# Mutating a minibinder against a TPP-binding domain protein

Our target is a thiamine pyrophosphate enzyme TPP-binding domain-containing protein.

Target sequence: MTSENSKEFSLLSKGHSMCGGCSVAVAMNLISRAAPKDIIISCATSCLEVTTSMYPDTAWNVPWIHAAFETASSVASGVEAGTERLGKDWKILAIAGDGGTFDIGFQSLSGMLERGHKVTQVCLDNEQYANTGCQRSSATPYGASTTTSPSGKASIGNTTFKKPIVEIAAAHDIPYAASASIAYPQDLIRKMKIAFEKQPSFVHIHCPCTTGWKFDTSQTINIAKLAVETGMWALFEIEDGQFKITKRIENKKPIEEYLKTQGRFKHLMKNKDEIKKIQEHVNKAWKKYEMKEQNKC

Starting binder: SPRLDIYVYDDRTRETELMIVDLGGTEKVREVIEILQAYLEDYLAGGEPAEVRVLKDTERELIVELERESGHRFIIIFELN

The two are predicted to dock like this:
Amino acid sequence: MTSENSKEFSLLSKGHSMCGGCSVAVAMNLISRAAPKDIIISCATSCLEVTTSMYPDTAWNVPWIHAAFETASSVASGVEAGTERLGKDWKILAIAGDGGTFDIGFQSLSGMLERGHKVTQVCLDNEQYANTGCQRSSATPYGASTTTSPSGKASIGNTTFKKPIVEIAAAHDIPYAASASIAYPQDLIRKMKIAFEKQPSFVHIHCPCTTGWKFDTSQTINIAKLAVETGMWALFEIEDGQFKITKRIENKKPIEEYLKTQGRFKHLMKNKDEIKKIQEHVNKAWKKYEMKEQNKC
Amino acid sequence: SPRLDIYVYDDRTRETELMIVDLGGTEKVREVIEILQAYLEDYLAGGEPAEVRVLKDTERELIVELERESGHRFIIIFELN
């Protein structure tokens, strides 16, 4: 298991893993700046290979459990129960990608949140199964081309809109749930600090993937910024049931500005009806966020 | 960096599972092992009363036997490398 995973990460690290792993490495570095000293990490296999193959700028020097792809949350739950049984003051962090959060790992996440385990779970969301060939996941945006939802003359690519995972997590009545972006590092660090103090908690981090999204690595932060500036990635938190927009965009850029930067959407740029559908979805989502913030419930 | 390999042997299936933990630079290695031991004992007991017996306890290896009231037994080996 581990030697095969290490070999795969080594191959991905040679320029191509920098494309997929660069944003994850930035996210992990930012998380580490918020993390307490006594922390145990339960990490799904794919996330672990990023940390073991990256240079030391992710500076994590803590116990790291290699969990199976779908089990990061359940292992973290059991470890947390162990700390309580022994009266030990450790923080427990579960880390998974979008597949291990939105898809096969969702049952474990939901169970952990429902039972109230004092665990923080982070989803490092690159909107696909990047380690196994860039297949579609439930986090993949509408219209994106992936290896299992390809685009062509008869197909727009992925036909579903992204699951509202932060709001779904918050529906378990947990103390803290938030979205975050590597393009807004101070906001991300602040949210992670709160998440470690108010457990169970869930933080959803946008991690642009150079390889899967088909863009130049130098554009990684710019694309993360465009996701926020167009409203495609909302920055908000739900603390003790109170919804708060943490980055307000007064004059949102049209979603085309974000879509046109990525090869996975290239086929959409000539399809005004599909672009309008995406824009309407974003507009509707923001009306909902603003209503939730005004109601303060 | 130090590595903790945890083997769990199930006497009914006669299979061994492996859990790998990179310990990093923590100075609290014993405390981490105790936490993981508590987790695994609870998990492997499976909701039954269980007896736990330490078969070996050295600087580099801890071996624990867990036997459920039903007679189902597990061997847990913590190997520090």

Every structure and outcome here is computed, by predicting the complex and assessing its interface, rather than measured.

## p.Asp22Asn + p.Ile35Tyr

The starting binder is our first baseline. Its Asp22, on strand 2, hydrogen-bonds to target His66 and the Trp64 backbone. Its Ile35, on helix 1, nestles among target Ile40, Thr83, Lys88 and Trp90.

The mutant shows a large predicted loss and cannot be placed reliably on the target. Tyrosine may be too bulky here, but we cannot separate the two mutations.

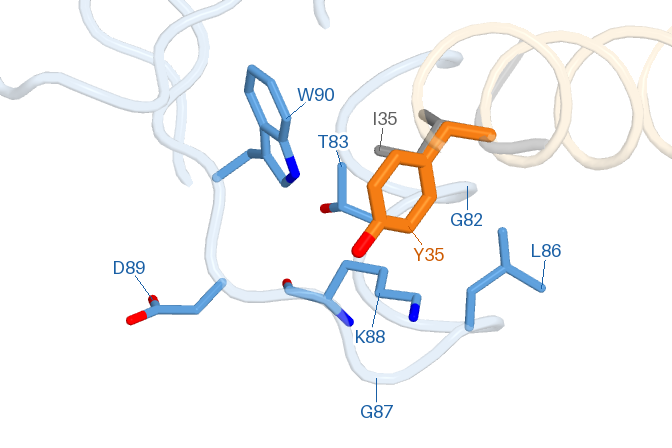
Binder p.Ile35Tyr is overlaid on the baseline pose, old side chain gray and new orange, with target residues including Thr83, Lys88 and Trp90 in blue. Throughout, dashed lines are the polar contacts of just the one model drawn; the text follows the consensus of the predictions, so the two can differ.

## p.Glu61Gln + p.Glu79Gln

These binder glutamates, on strands 4 and 5, make no lasting contact with the target.

Neutralizing them gives a predicted gain, and this mutant becomes the baseline. The glutamines make no lasting contact either, so the contacts offer no explanation. Reduced negative charge is one possibility.

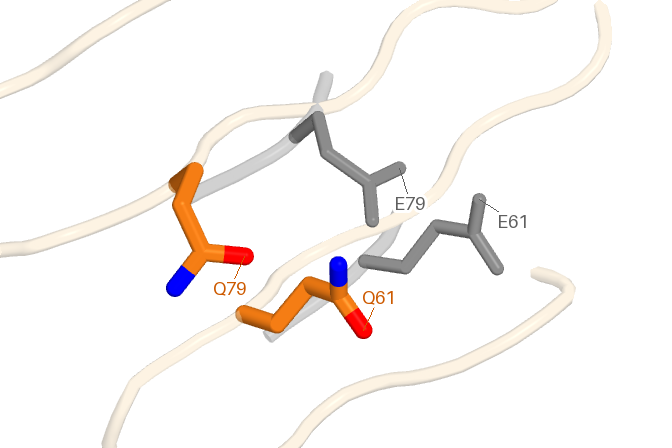
Binder p.Glu61Gln + p.Glu79Gln, with no target residue near enough to draw.

## p.Val21Gln

Back on binder strand 2, Val21 rests against target Ile65.

Here we get a large predicted loss. Gln21 still touches Ile65 and hydrogen-bonds to its backbone, but binder Met19 loses Ile65, and binder Ile20 loses its packing and backbone pairing with target His66. The longer, polar side chain probably unsettles the strand, costing more than its new bond returns.

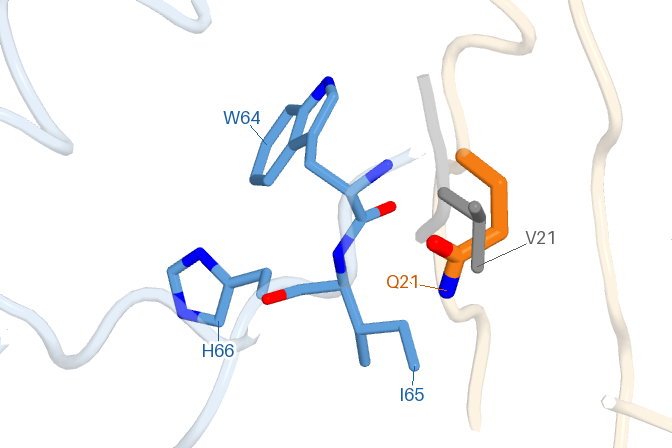
Binder p.Val21Gln beside target Trp64, Ile65 and His66.

## p.Leu36Phe

Leu36, on the binder helix, only grazes target Ile65 and Val79.

Enlarging it brings a large predicted loss. Phe36 does settle against both residues, but binder Ile20 parts from target His66, and binder Val21 from target Ile65. The ring may wedge the strand away.

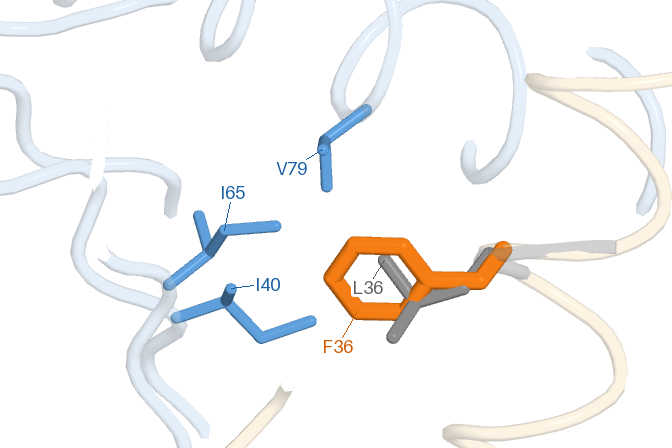
Binder p.Leu36Phe near target Ile40, Ile65 and Val79.

## p.Leu23Ala + p.Leu36Tyr

Now the same Leu36 becomes tyrosine, while Leu23, a binder loop residue brushing target Val62 and Pro63, shrinks to alanine.

The predicted loss is large, and the binder's placement is uncertain. This fits the idea that position 36 lacks room for a ring, though the alanine may contribute.

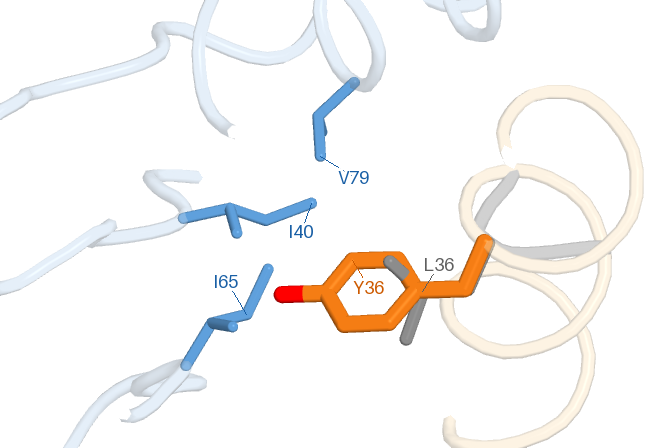
Binder p.Leu36Tyr overlaid on the baseline pose, near target Ile40, Ile65 and Val79.

## p.Gln79Glu

This mutation restores the original charge at binder position 79, where glutamine has no consistent target partner.

The result is a predicted loss, so Gln79 stays. The glutamate finds no partner either, leaving the cause unclear. Still, we learn that glutamine is favored here in its own right; binder Gln61 has no such test.

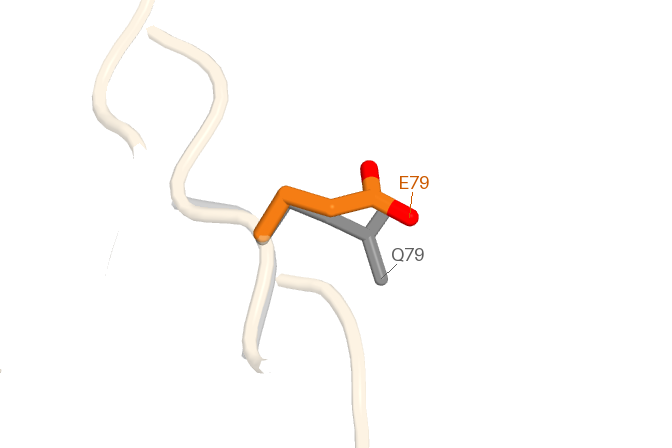
Binder p.Gln79Glu, with no target residue close enough to show.

## p.Glu34Phe

On the binder helix, Glu34 lightly touches target Leu86.

The prediction is essentially unchanged, and we keep the baseline. Phe34 makes the same glancing contact, while binder Ile35 loses touch with target Lys88. The position seems too peripheral to bury a ring.

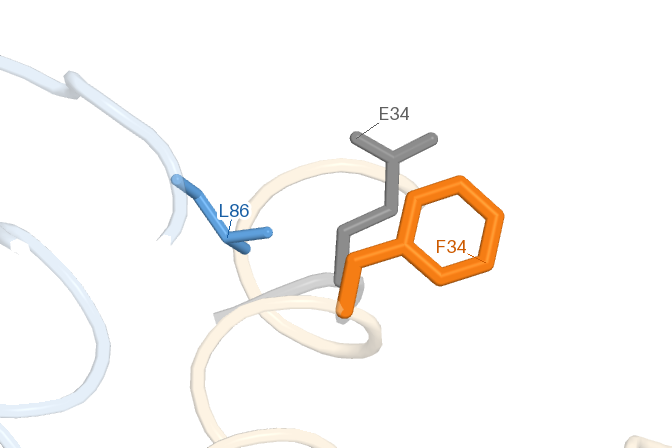
Binder p.Glu34Phe beside target Leu86.

## p.Val21Glu + p.Ile35Met

Binder Val21 lies against target Ile65, and binder Ile35 against target Thr83, Lys88 and Trp90.

Replacing both causes a large predicted loss, with no dependable docking arrangement. A charge against hydrophobic Ile65 is probably costly, and flexible methionine may fit poorly. Either could be responsible.

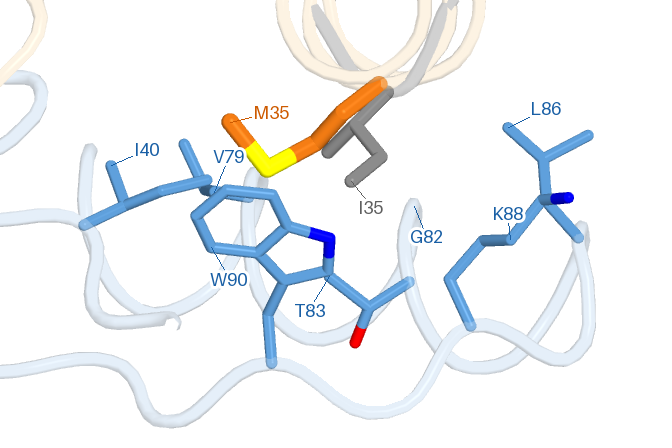
Binder p.Ile35Met overlaid on the baseline pose, among target Ile40, Thr83, Lys88 and Trp90.

## p.Glu31Gln

Glu31, on the binder helix, lies along target Lys88 and hydrogen-bonds to Trp90.

Removing its charge produces a predicted loss. Gln31 keeps both contacts, and binder Leu36 now meets target Val79, so the contacts do not explain the drop. Weaker attraction to the positive lysine is plausible.

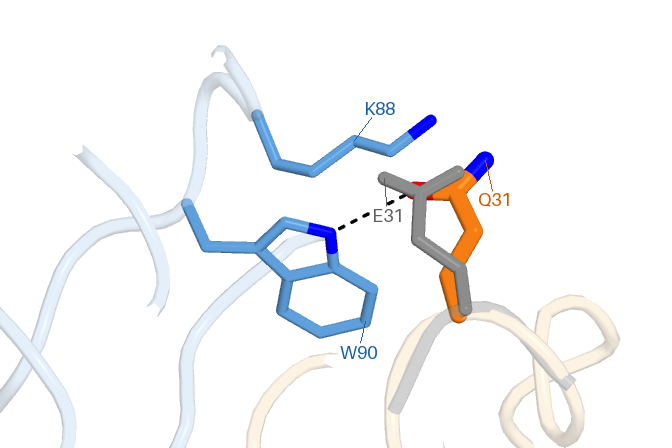
Binder p.Glu31Gln beside target Lys88 and Trp90.

## p.Ile20Leu + p.Tyr39Ala

Binder Ile20 touches target His66 and pairs with its backbone. Binder Tyr39 covers Val75, Gly78 and Val79 on a target helix.

We see a large predicted loss. Leu20 preserves the strand contacts, while Ala39 only skims target Gly78, Val79 and Gly82, and binder Leu36 picks up Val79. Glycine leaves an open patch well suited to a ring, so losing tyrosine is the likelier cause, though untested alone.

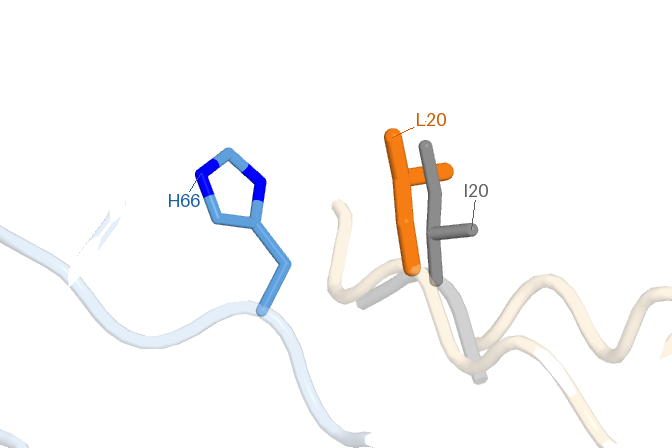
Binder p.Ile20Leu beside target His66.

## p.Asp22Phe + p.Thr26Met

In this baseline, binder Asp22 touches target Thr58 and hydrogen-bonds to His66 and the Trp64 backbone. Thr26, in a binder loop, leans on target Pro63.

The pair yields a predicted loss. Phe22 keeps the backbone bond and contacts target Leu48 and Trp64, but gives up the His66 bond. Met26 disengages, and binder Gly25 loses its backbone pairing with target Asn61. Extra packing, including binder Glu31 on target Trp90, apparently cannot compensate.

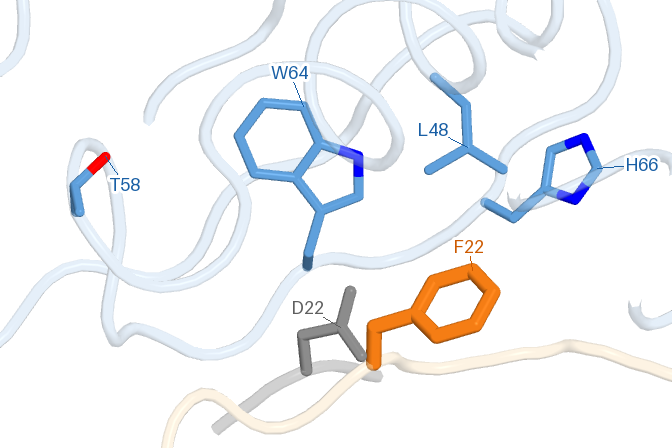
Binder p.Asp22Phe among target Leu48, Thr58, Trp64 and His66.

## p.Leu44Val

Further along the binder helix, Leu44 has no persistent target contact.

Shortening it brings a predicted gain, and Val44 joins the baseline. Valine does not engage the target either, so any benefit is presumably indirect, perhaps through how the helix sits.

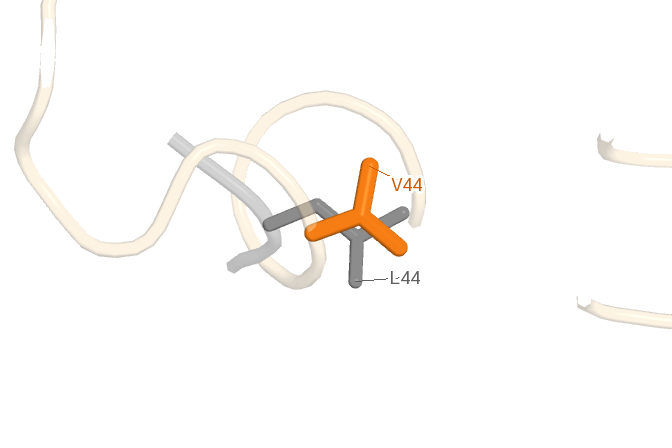
Binder p.Leu44Val, with no target residue within drawing range.

## p.Glu34Asp + p.Leu62Arg

Binder Glu34 brushes target Leu86, while Leu62, on binder strand 4, has no regular partner on the target.

Together these give a predicted gain, and we carry both forward. Contacts at both positions stay as they were. Elsewhere, binder Glu31 gains a salt bridge to target Lys88, and binder Gly25 loses a hydrogen bond to target Asn61. The bridge may help, but neither mutation can take sole credit.

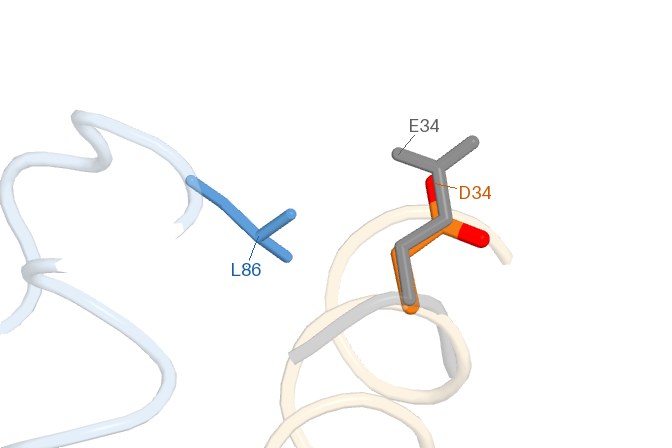
Binder p.Glu34Asp beside target Leu86.

## p.Lys28Arg + p.Ala38Asp

Lys28, in a binder loop, touches target Trp90 and forms a salt bridge with target Asp38. The binder's own Ala38 sits against target Arg85 and Leu86, with a backbone hydrogen bond to Arg85.

The outcome is a predicted loss. New salt bridges link binder Arg28 to target Asp89, and binder Asp38 to target Arg85. However, binder Glu31 loses its bridge, binder Ile35 trades target Ile40 for Val79 and Gly82, and binder Tyr39 leaves Val79. The helix seems to shift into a poorer fit.

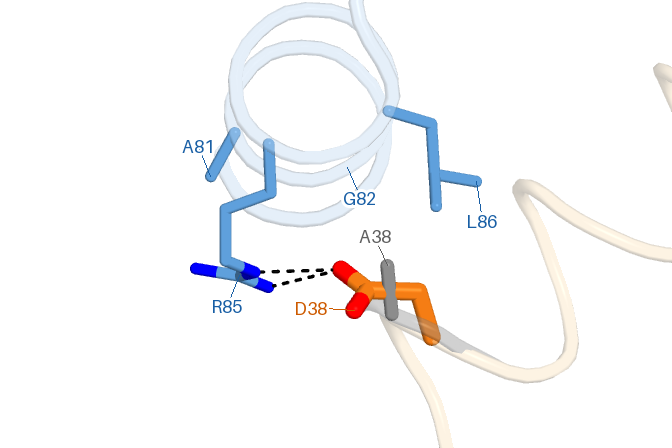
Binder p.Ala38Asp near target Ala81, Gly82, Arg85 and Leu86.

## p.Glu31Asp + p.Tyr39Asp

Binder Glu31 bridges to target Lys88 and hydrogen-bonds to Trp90, while binder Tyr39 spans target Val75, Gly78 and Val79.

A large predicted loss follows. Asp31 keeps the bridge and touches Trp90, but without the hydrogen bond. Asp39 no longer reaches Val75 and puts charge against a nonpolar patch. Shorter reach and mismatched chemistry may both matter.

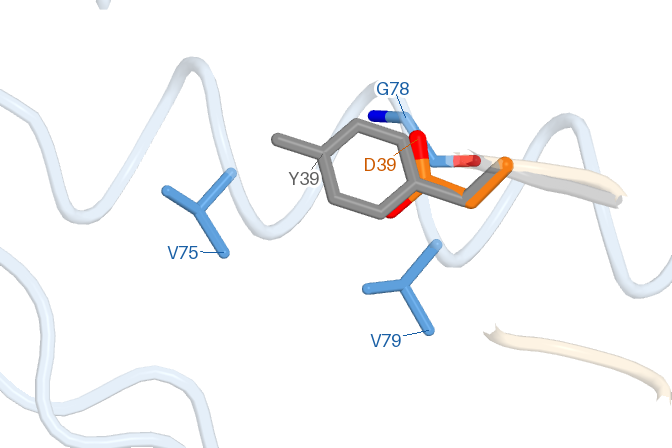
Binder p.Tyr39Asp facing target Val75, Gly78 and Val79.

## p.Ile35Leu

Binder Ile35, among target Ile40, Thr83, Lys88 and Trp90, now changes only its branching.

That is enough for a large predicted loss. Leu35 exchanges target Ile40 for Leu86. Binder Glu31 loses its bridge to Lys88, and binder Gly25 its backbone pairing with target Asn61. This pocket appears to select for shape as well as hydrophobicity.

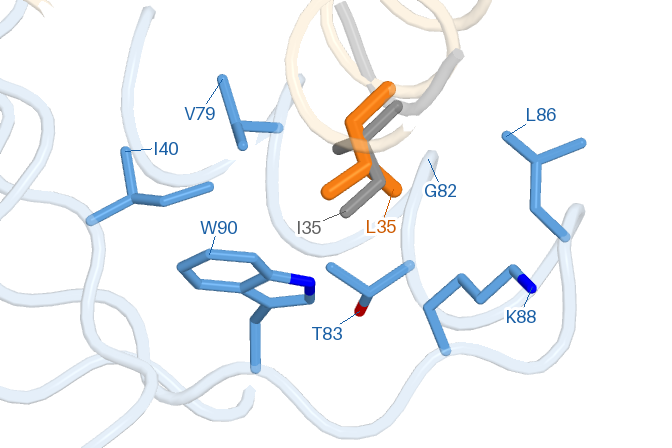
Binder p.Ile35Leu among target Ile40, Thr83, Leu86, Lys88 and Trp90.

## p.Glu31Ile + p.Ile35Ser

Binder Glu31 and Ile35 both contact target Lys88 and Trp90. Here the charged residue turns nonpolar, and the nonpolar one small and polar.

The mutant suffers a large predicted loss, and no trustworthy placement emerges. It probably both forfeits the polar bonds and underfills the pocket.

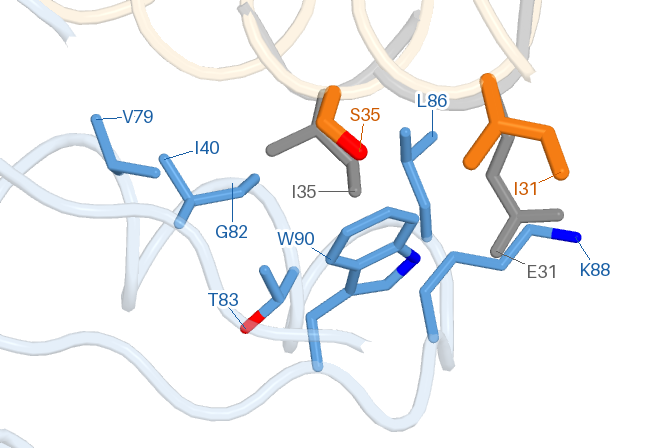
Binder p.Glu31Ile + p.Ile35Ser overlaid on the baseline pose, near target Ile40, Thr83, Lys88 and Trp90.

## p.Glu34Asp + p.Leu44Val + p.Glu61Gln + p.Leu62Arg + p.Glu79Gln

These retained mutations make our best design, a large predicted gain over the start, with a confidently modelled interface.

Final binder: SPRLDIYVYDDRTRETELMIVDLGGTEKVREVIDILQAYLEDYVAGGEPAEVRVLKDTERQRIVELERESGHRFIIIFQLN

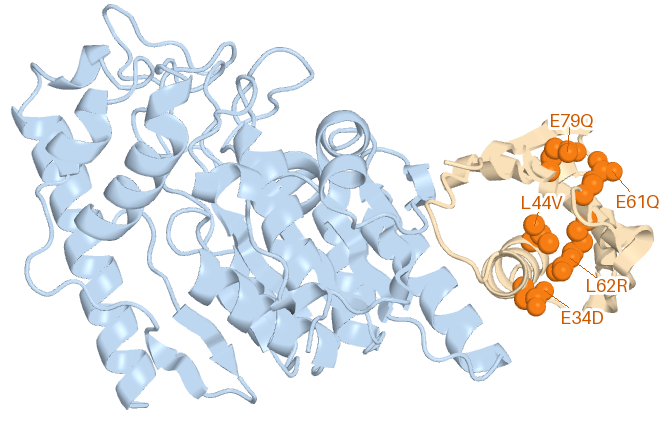
The final complex shows the target in pale blue, the binder in pale orange and the mutated side chains as orange spheres.

So what does this target want? The predictions favor a binder strand whose Ile20 and Asp22 pair with the backbone of target His66 and Trp64. Hydrophobic binder Met19 and Val21 cover target Ile65, and the Asp22 side chain offers His66 a polar partner. In the following binder loop, Gly25, Thr26 and Lys28 meet target Asn61, Pro63 and Asp38, respectively.

On the binder helix, they favor glutamate at 31 for target Lys88 and Trp90, isoleucine at 35 for the adjoining pocket, and probably an aromatic ring at 39 over target Gly78. Small, nonpolar binder Val32 and Ala38 fill in, while binder Glu41 and Asp42 form salt bridges with target Arg85.

They disfavor polar side chains at binder position 21, rings at 36, reshaping at 35, and new contacts that displace existing ones. The predicted gains all come from mutations at the fringe of the interface or away from it, with its central residues left intact.